# Reading a nanobody interface, substitution by substitution

The starting design is a 124-residue nanobody that sets its CDR1 and CDR3 loops against a cysteine peptidase family C39 domain-containing protein from Rhizobium.

Target sequence: MRFTHIAQSSPTGCGAACLAMIASRTLDEAASALFGGAKPQDQRTQWSHMRRGLEKLGIECRGRPKRVSSWDSIEGVALVAVSRVGENWHWVLFDAFDGLIYDPMKRSPTLQKRSRRKLVSFLSLRIAR

Starting design: QVQLVESGGGSVQAGGSLRLSCAASGSSISDYFVAWFRQAPGKGREGVAVIPGKTYYADAVKGRFTISQDNAKNTLYLQMNSLKPEDTAMYYCAAGVGPFPLSSIFSSSSWDYWGQGTQVTVSS

Here is the predicted structure of the unmutated complex.
């Protein structure tokens, strides 16, 4: 497995968990990259936060976020926005090389083939095979 | 980055029709979710017709306006029928990548890329 799975520590913490997995950092370090010194209770994020957090953690991206409707159209490693659960926008980390979804709401990665999530948009990361 | 340019605005009498176009360049419009917004004098920019997945219309334009897109031509359209003086506004094409909470899909803050606008003026 390319990443060590990290579950979110709060209902709004999926963005921080994704960054922590991508950058091999703690949840606290990832939250600091997203929000600066003071960590808010509400850790919901938009693409602008995620892109800045990735940049602060030294992770290169391929271009800008794009609309997506199929896992099959995503190559390599990507940060993916999926349909909301409850009121929260939800982030997952996708590894197309191994067909694995690292979902911060789960305790371990799951097979992409088994996912029934609706996709919204994605951002490819420059992470080698 | 996607670049958006509106056209087709103009002056028309109440009850008339106009078709607005938004030409996209720099990227495929199919890489984005799309919308039309408008801003009347002295008012905020408001969503008119949005496609964050399913199509939604503002109540003021339901049944009169139709949003559509042609991915082959890289163009978004707004067909405006039965125009009223209160439809007078600068009309903007917008694109975004989500996510779109249903409570804010008509809010300009949910959309990332904007055209310069085209004026629509409806006289009584």
């Amino acid at each position: 497995m390319r990443f060590t799975h990290i579950a979110q520590s709060s209902p709004t913490g999926c963005g921080a968990a994704c960054l922590a997995m991508i950058a091999s950092r703690t949840l606290d370090e990832a939250a600091s990259a997203l929000f600066g010194g003071a960590k808010p209770q509400d850790q919901r994020t938009q693409w602008s936060h995620m892109r800045r957090g990735l940049e602060k953690l030294g992770i290169e991206c391929r271009g800008r976020p794009k609309r997506v409707s199929s896992w099959d159209s995503i190559e390599g490693v990507a940060l993916v926005a999926v349909s909301r659960v409850g009121e929260n926008w939800h982030w997952v980390l996708f590894d197309a090389f191994d067909g694995l979804i690292y979902d911060p709401m789960k305790r371990s990665p799951t097979l992409q083939k088994r996912s029934r999530r609706k996709l919204v948009s994605f951002l490819s990361l420059r992470i080698a095979r | 980055q996607v670049q958006l340019v509106e056209s087709g605005g103009g002056s028309v009498q109440a009850g008339g029709s106009l078709r607005l176009s938004c030409a996209a360049s720099g990227s495929s419009i199919s890489d984005y979710f799309v919308a039309w917004f408008r801003q009347a004098p002295g008012k905020g920019r408001e969503g008119v017709a949005v496609i964050p997945g399913k199509t939604y219309y503002a109540d003021a334009v339901k049944g009169r306006f139709t949003i559509s897109q042609d991915n082959a031509k890289n163009t978004l359209y707004l067909q405006m029928n039965s125009l009223k003086p209160e439809d007078t506004a600068m009309y903007y094409c917008a694109a975004g990548v989500g996510p779109f909470p249903l409570s804010s899909i008509f809010s300009s803050s949910s959309w990332d890329y904007w055209g310069q606008g085209t004026q629509v003026t409806v006289s009584s």

Numbering is sequential along each chain, without an antibody scheme. In CDR1, D31 forms a salt bridge with target K66, D31 and Y32 make backbone hydrogen bonds with R67, and F33 rests against R67 and V120. In CDR3, V97 lies against target W47, P65 and K66 and makes a backbone hydrogen bond to S121, while P99 meets W89. Framework Q1 leans on target R64.

All structures and binding outcomes here are computed, not measured. Substitutions are always in the binder, and each design is built from and compared with the best so far, called the reference.

## G98W, P99L and F100W

G98 grazes target W47 and V120, P99 meets W89, and F100 has no lasting contact. What follows from G to W at position 98, P to L at 99 and F to W at 100?

Prediction: The combination greatly destabilizes the complex. No reliable binding arrangement emerges, perhaps because the loop cannot accommodate so much bulk.

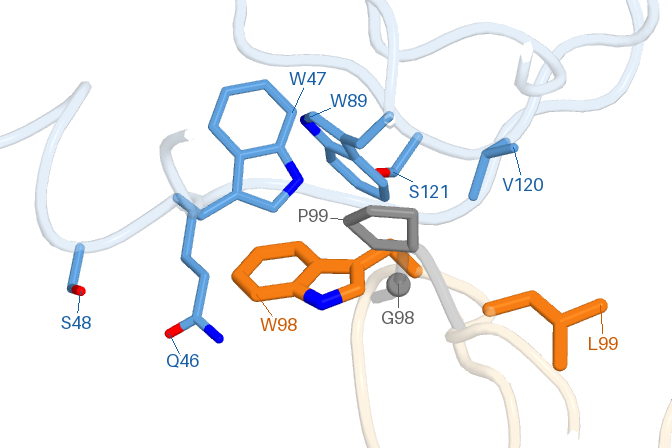
P99L and G98W, overlaid on the earlier pose near target W47, W89 and V120, with old side chains gray, new ones orange and target residues blue. Dashes in these pictures mark polar contacts in a single prediction; the discussion ignores those that don't recur across predictions.

## Y32M and P101R

Y32 bonds to target R67 through backbone, while P101 makes no consistent contact. How do Y to M at position 32 and P to R at 101 fare?

Prediction: The pair is advantageous and becomes the reference. M32 keeps the bond, and R101 hydrogen-bonds to target N88 despite the nearby positive R44. Binder S27 and P99 gain target R64 and V120 respectively, while V97 loses W47 and K66. The new bonds may help, but neither substitution is isolated.

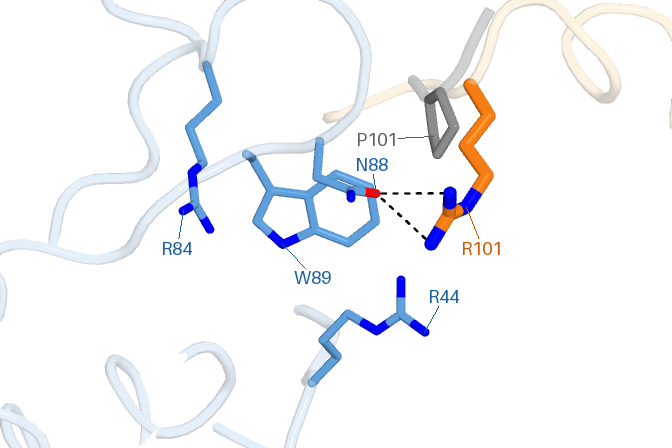
P101R beside target R44, R84, N88 and W89.

## P52Y

P52, in CDR2, does not engage the target. What does P to Y at position 52 do?

Prediction: Tyrosine stabilizes the complex and is carried forward. It only brushes target V120, too little to explain the gain fully.

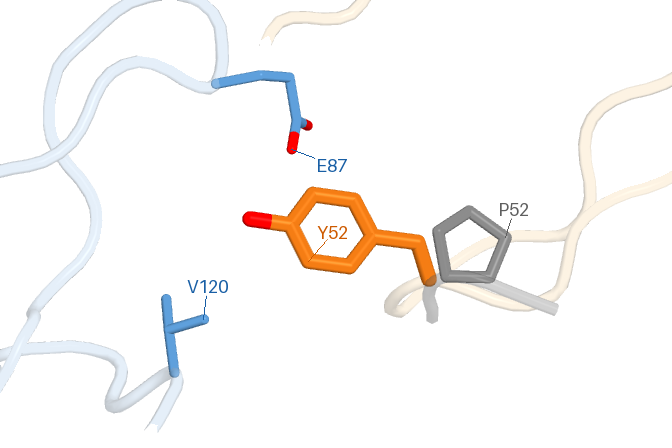
P52Y near target E87 and V120.

## Y52F

Y52 brushes target V120. What happens when Y to F at position 52 removes its hydroxyl?

Prediction: The loss is severely damaging, so tyrosine stays. F52 has no lasting contact, and P99 loses target V120, though V97 regains W47. The hydroxyl seems to matter, but no hydrogen bond to the target accounts for it.

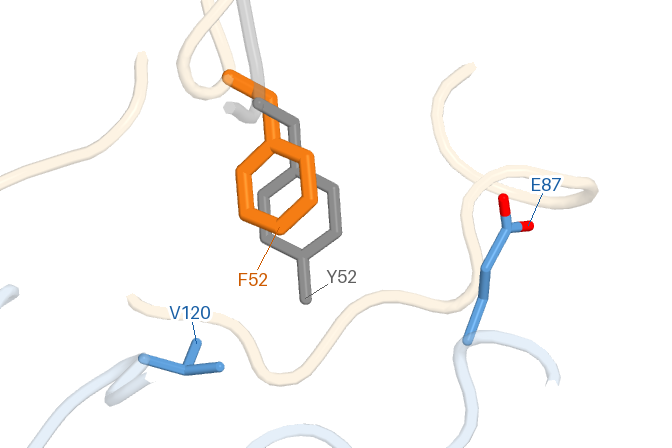
Y52F near target E87 and V120.

## G53L

Neighboring G53 has no regular target partner. What comes of G to L at position 53?

Prediction: Leucine is advantageous and joins the reference. It settles against target K118 and V120, probably covering valine and the nonpolar stem of lysine where glycine offers no side chain.

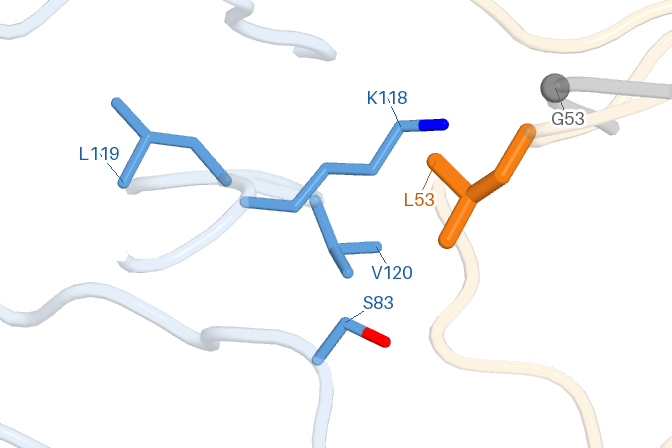
G53L beside target S83, K118, L119 and V120.

## S30T, G98P and R101K

S30 skims target R67, G98 skims W47 and S121, and R101 now rests on W89 near R44. What is the effect of S to T at position 30, G to P at 98 and R to K at 101?

Prediction: Together they strongly destabilize the complex and are dropped. T30 still skims target R67, P98 grazes W89 and K101 disengages. V97 loses P65 and its S121 bond, suggesting that proline may distort the adjoining backbone.

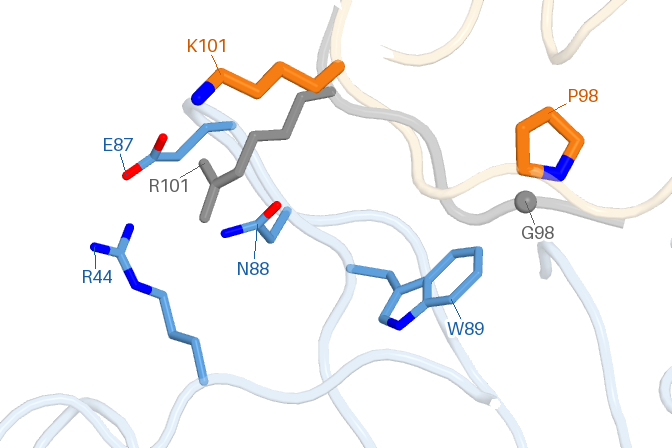
R101K and G98P near target R44, E87, N88 and W89.

## G98A

G98 lightly contacts target W47 and S121. How does G to A at position 98 compare?

Prediction: One methyl group is highly damaging, and glycine remains. A98 merely grazes target V120, which explains little. Since every replacement here accompanies a large loss, the loop may need a backbone shape that favors glycine.

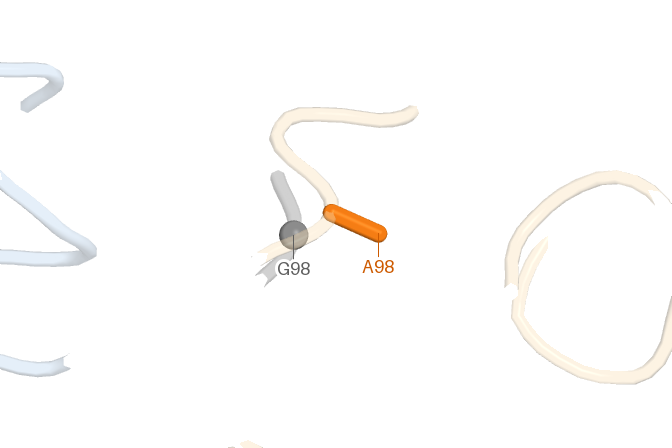
G98A, with no target residue close enough to draw.

## P99W

P99 now sits against target A81 and W89. What results from P to W at position 99?

Prediction: Tryptophan sharply destabilizes the complex and is discarded. The binder finds no dependable placement, plausibly because proline's compact ring both fits this spot and shapes the loop.

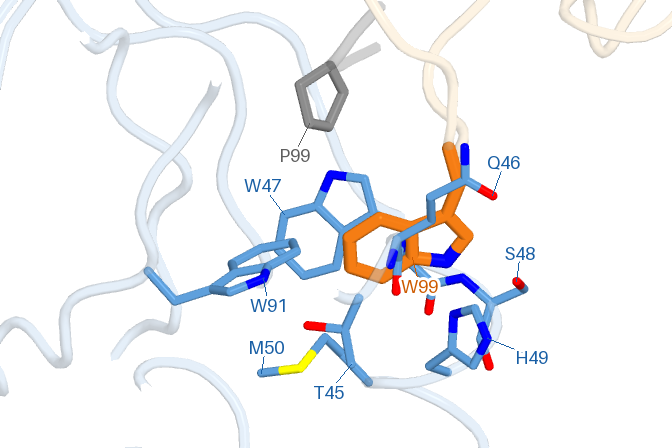
P99W, overlaid on the earlier pose near target Q46, W47 and W91.

## M32A, F100D and Y113R

M32 bonds to target R67, F100 grazes E87 and W89, and Y113 hydrogen-bonds to R64. What about M to A at position 32, F to D at 100 and Y to R at 113?

Prediction: The set is very damaging, leaving the reference unchanged. A32 loses the bond, and R113 brings positive charge near target R64. D100 gains Q46 and a backbone bond with W89, and V97 regains W47, but V97 loses its S121 bond and P99 loses both partners. Repulsion and a disturbed loop could both contribute.

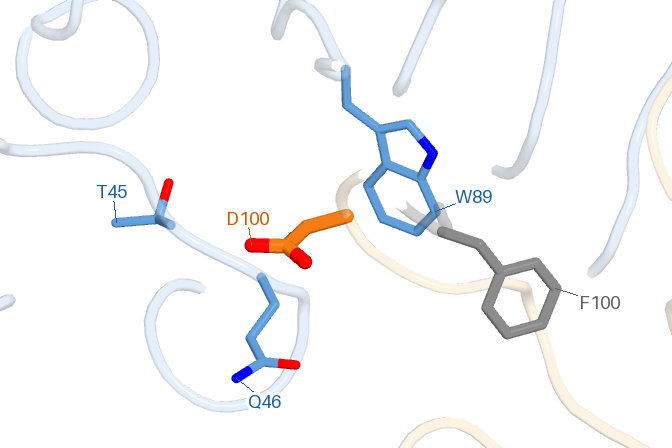
F100D near target T45, Q46 and W89, with the old binder overlaid on the new pose.

## P99L

P99 contacts target A81 and W89. How does P to L at position 99 behave alone?

Prediction: Leucine heavily destabilizes the complex and is not kept. The binder docks differently, with L99 among target L54, I59, C61, L79, L123 and L125 and backbone-bonded to S124 and R126. These contacts evidently do not compensate for the original arrangement.

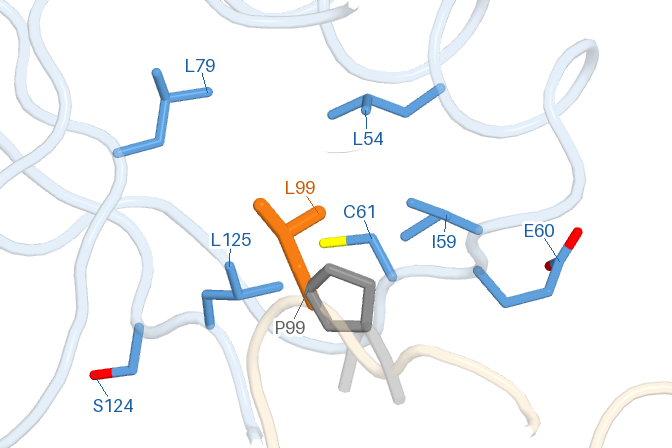
P99L near target L54, I59, C61 and L79, with the old binder overlaid on the new pose.

## D31T, P99I and Y113Q

D31 engages target K66 and R67, P99 meets A81 and W89, and Y113 bonds to R64. What follows from D to T at position 31, P to I at 99 and Y to Q at 113?

Prediction: These substitutions are damaging and are set aside. The pose changes again, with I99 in much the same hydrophobic patch as L99, T31 grazing target R62 and G63, and Q113 unengaged. The resemblance points to the missing proline, without isolating it.

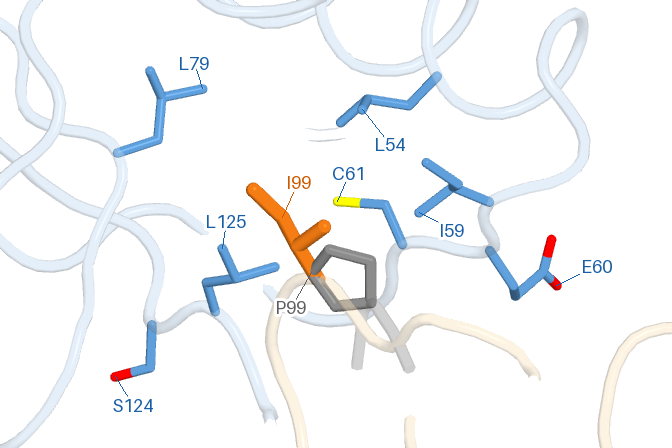
P99I near target L54, I59, C61 and L79, with the old binder overlaid on the new pose.

## R101K

R101 rests on target W89 near R44. What does R to K at position 101 do by itself?

Prediction: Lysine is tolerated, with essentially no change, and the reference keeps arginine. K101 has the same neighbors, suggesting that either long side chain can lie along the tryptophan. Lysine alone therefore does not explain the earlier loss with S30T and G98P.

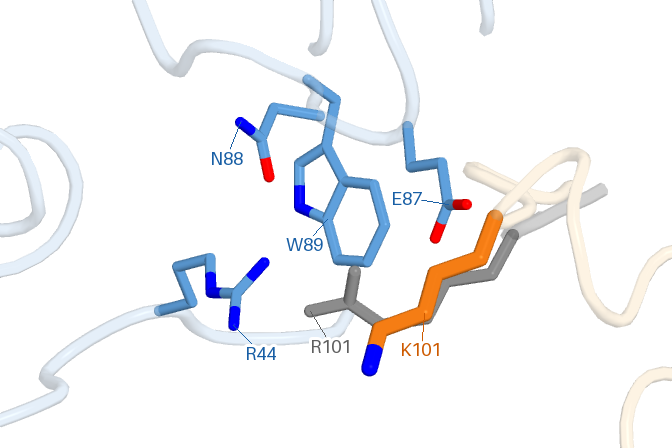
R101K beside target R44, E87, N88 and W89.

## M32Y, F100Y and S108P

M32 bonds to target R67, F100 grazes E87 and W89, and S108 has no stable contact. How do M to Y at position 32, F to Y at 100 and S to P at 108 fare?

Prediction: The three stabilize the complex and form the new reference. Their contacts are unchanged, so the cause is unclear, though proline might stiffen CDR3.

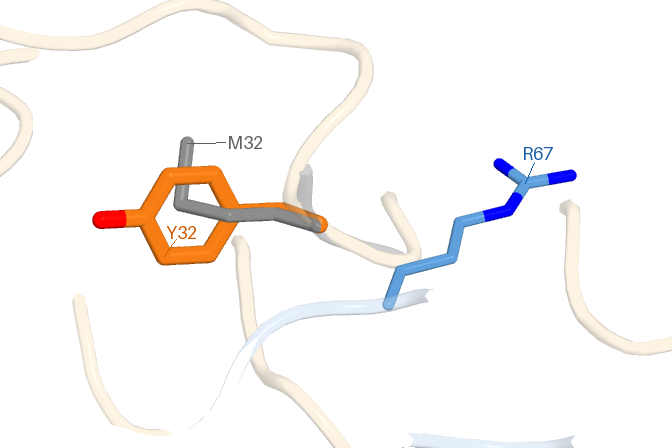
M32Y beside target R67.

## F33Y, L102K and S103K

F33 lies against target R67 and V120, L102 touches E87, and S103 hydrogen-bonds to E87. What comes of F to Y at position 33, L to K at 102 and S to K at 103?

Prediction: The result is severely damaging, and none is retained. The pose shifts and all three positions disengage. Although lysine complements glutamate in charge, the original fit may matter more.

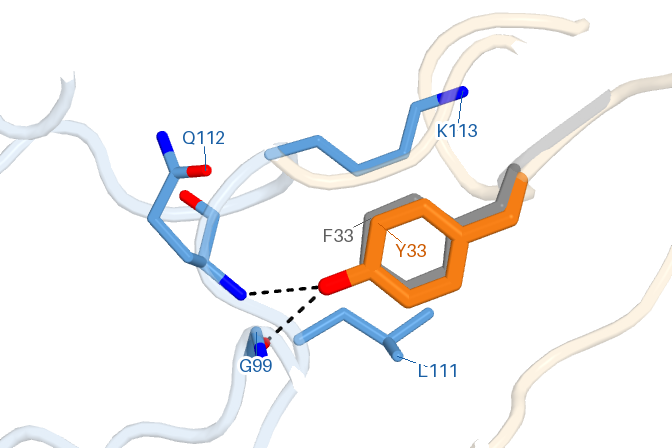
F33Y near target G99, L111, Q112 and K113, with the old binder overlaid on the new pose.

## F33M

F33 contacts target R67 and V120. What is the effect of F to M at position 33?

Prediction: Methionine greatly destabilizes the complex, so phenylalanine stays. M33 reaches the same partners, but L53 loses target K118. A flat, rigid ring probably suits the arginine and valine better than a flexible chain.

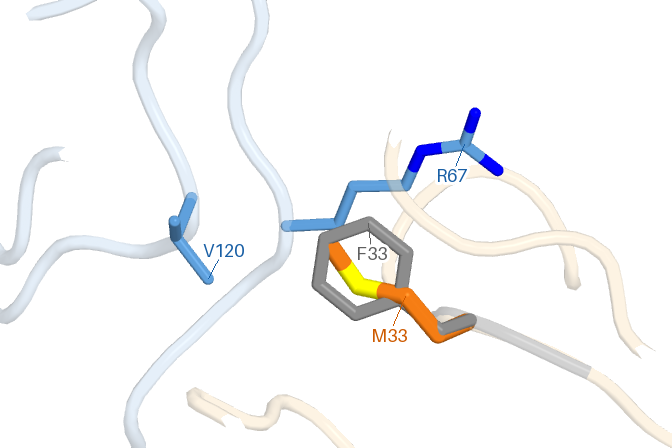
F33M beside target R67 and V120.

## Y113H

Y113 now only skims target R64. What happens with Y to H at position 113?

Prediction: Histidine is tolerated, making no real difference, and tyrosine is kept. H113 also skims R64, consistent with a peripheral position.

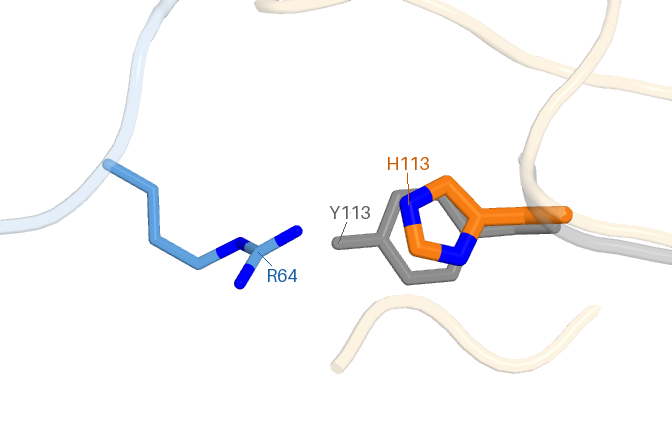
Y113H near target R64.

## The best design

The best design is the reference established by M32Y, F100Y and S108P. It differs from the start by P52Y, G53L, F100Y, P101R and S108P, and is predicted to bind far better, through a confidently modelled interface.

Final design: QVQLVESGGGSVQAGGSLRLSCAASGSSISDYFVAWFRQAPGKGREGVAVIYLKTYYADAVKGRFTISQDNAKNTLYLQMNSLKPEDTAMYYCAAGVGPYRLSSIFSPSSWDYWGQGTQVTVSS

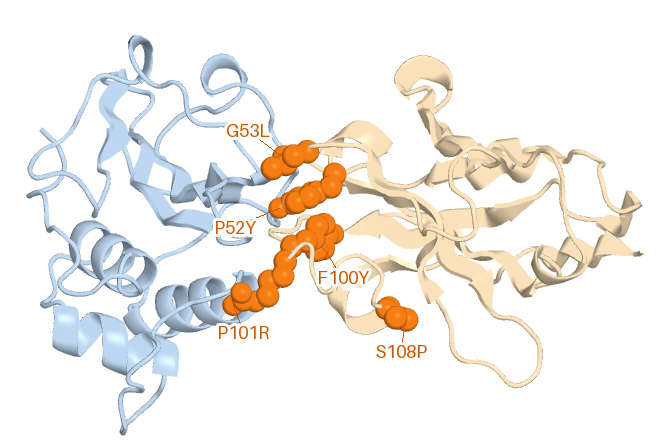
The final complex, with the target pale blue, the binder pale orange and side chains differing from the start as orange spheres.

## What this target wants

The predictions favor nonpolar cover around target V120, supplied by binder F33, Y52, L53 and P99. They prefer phenylalanine at 33, tyrosine over phenylalanine at 52, and leucine at 53, which also reaches target K118.

Backbone hydrogen bonds join binder D31 and Y32 to target R67, and V97 to S121. In CDR3, the predictions favor glycine at 98, proline at 99 against target A81 and W89, and arginine or lysine at 101 along W89. Binder L102 and S103 supply packing and a hydrogen bond at target E87, while position 113 accepts tyrosine or histidine.

Above all, the predictions argue against replacing G98, P99 or F33. Lysines at 102 and 103 and arginine at 113 are also suspect, though they appear only alongside other substitutions.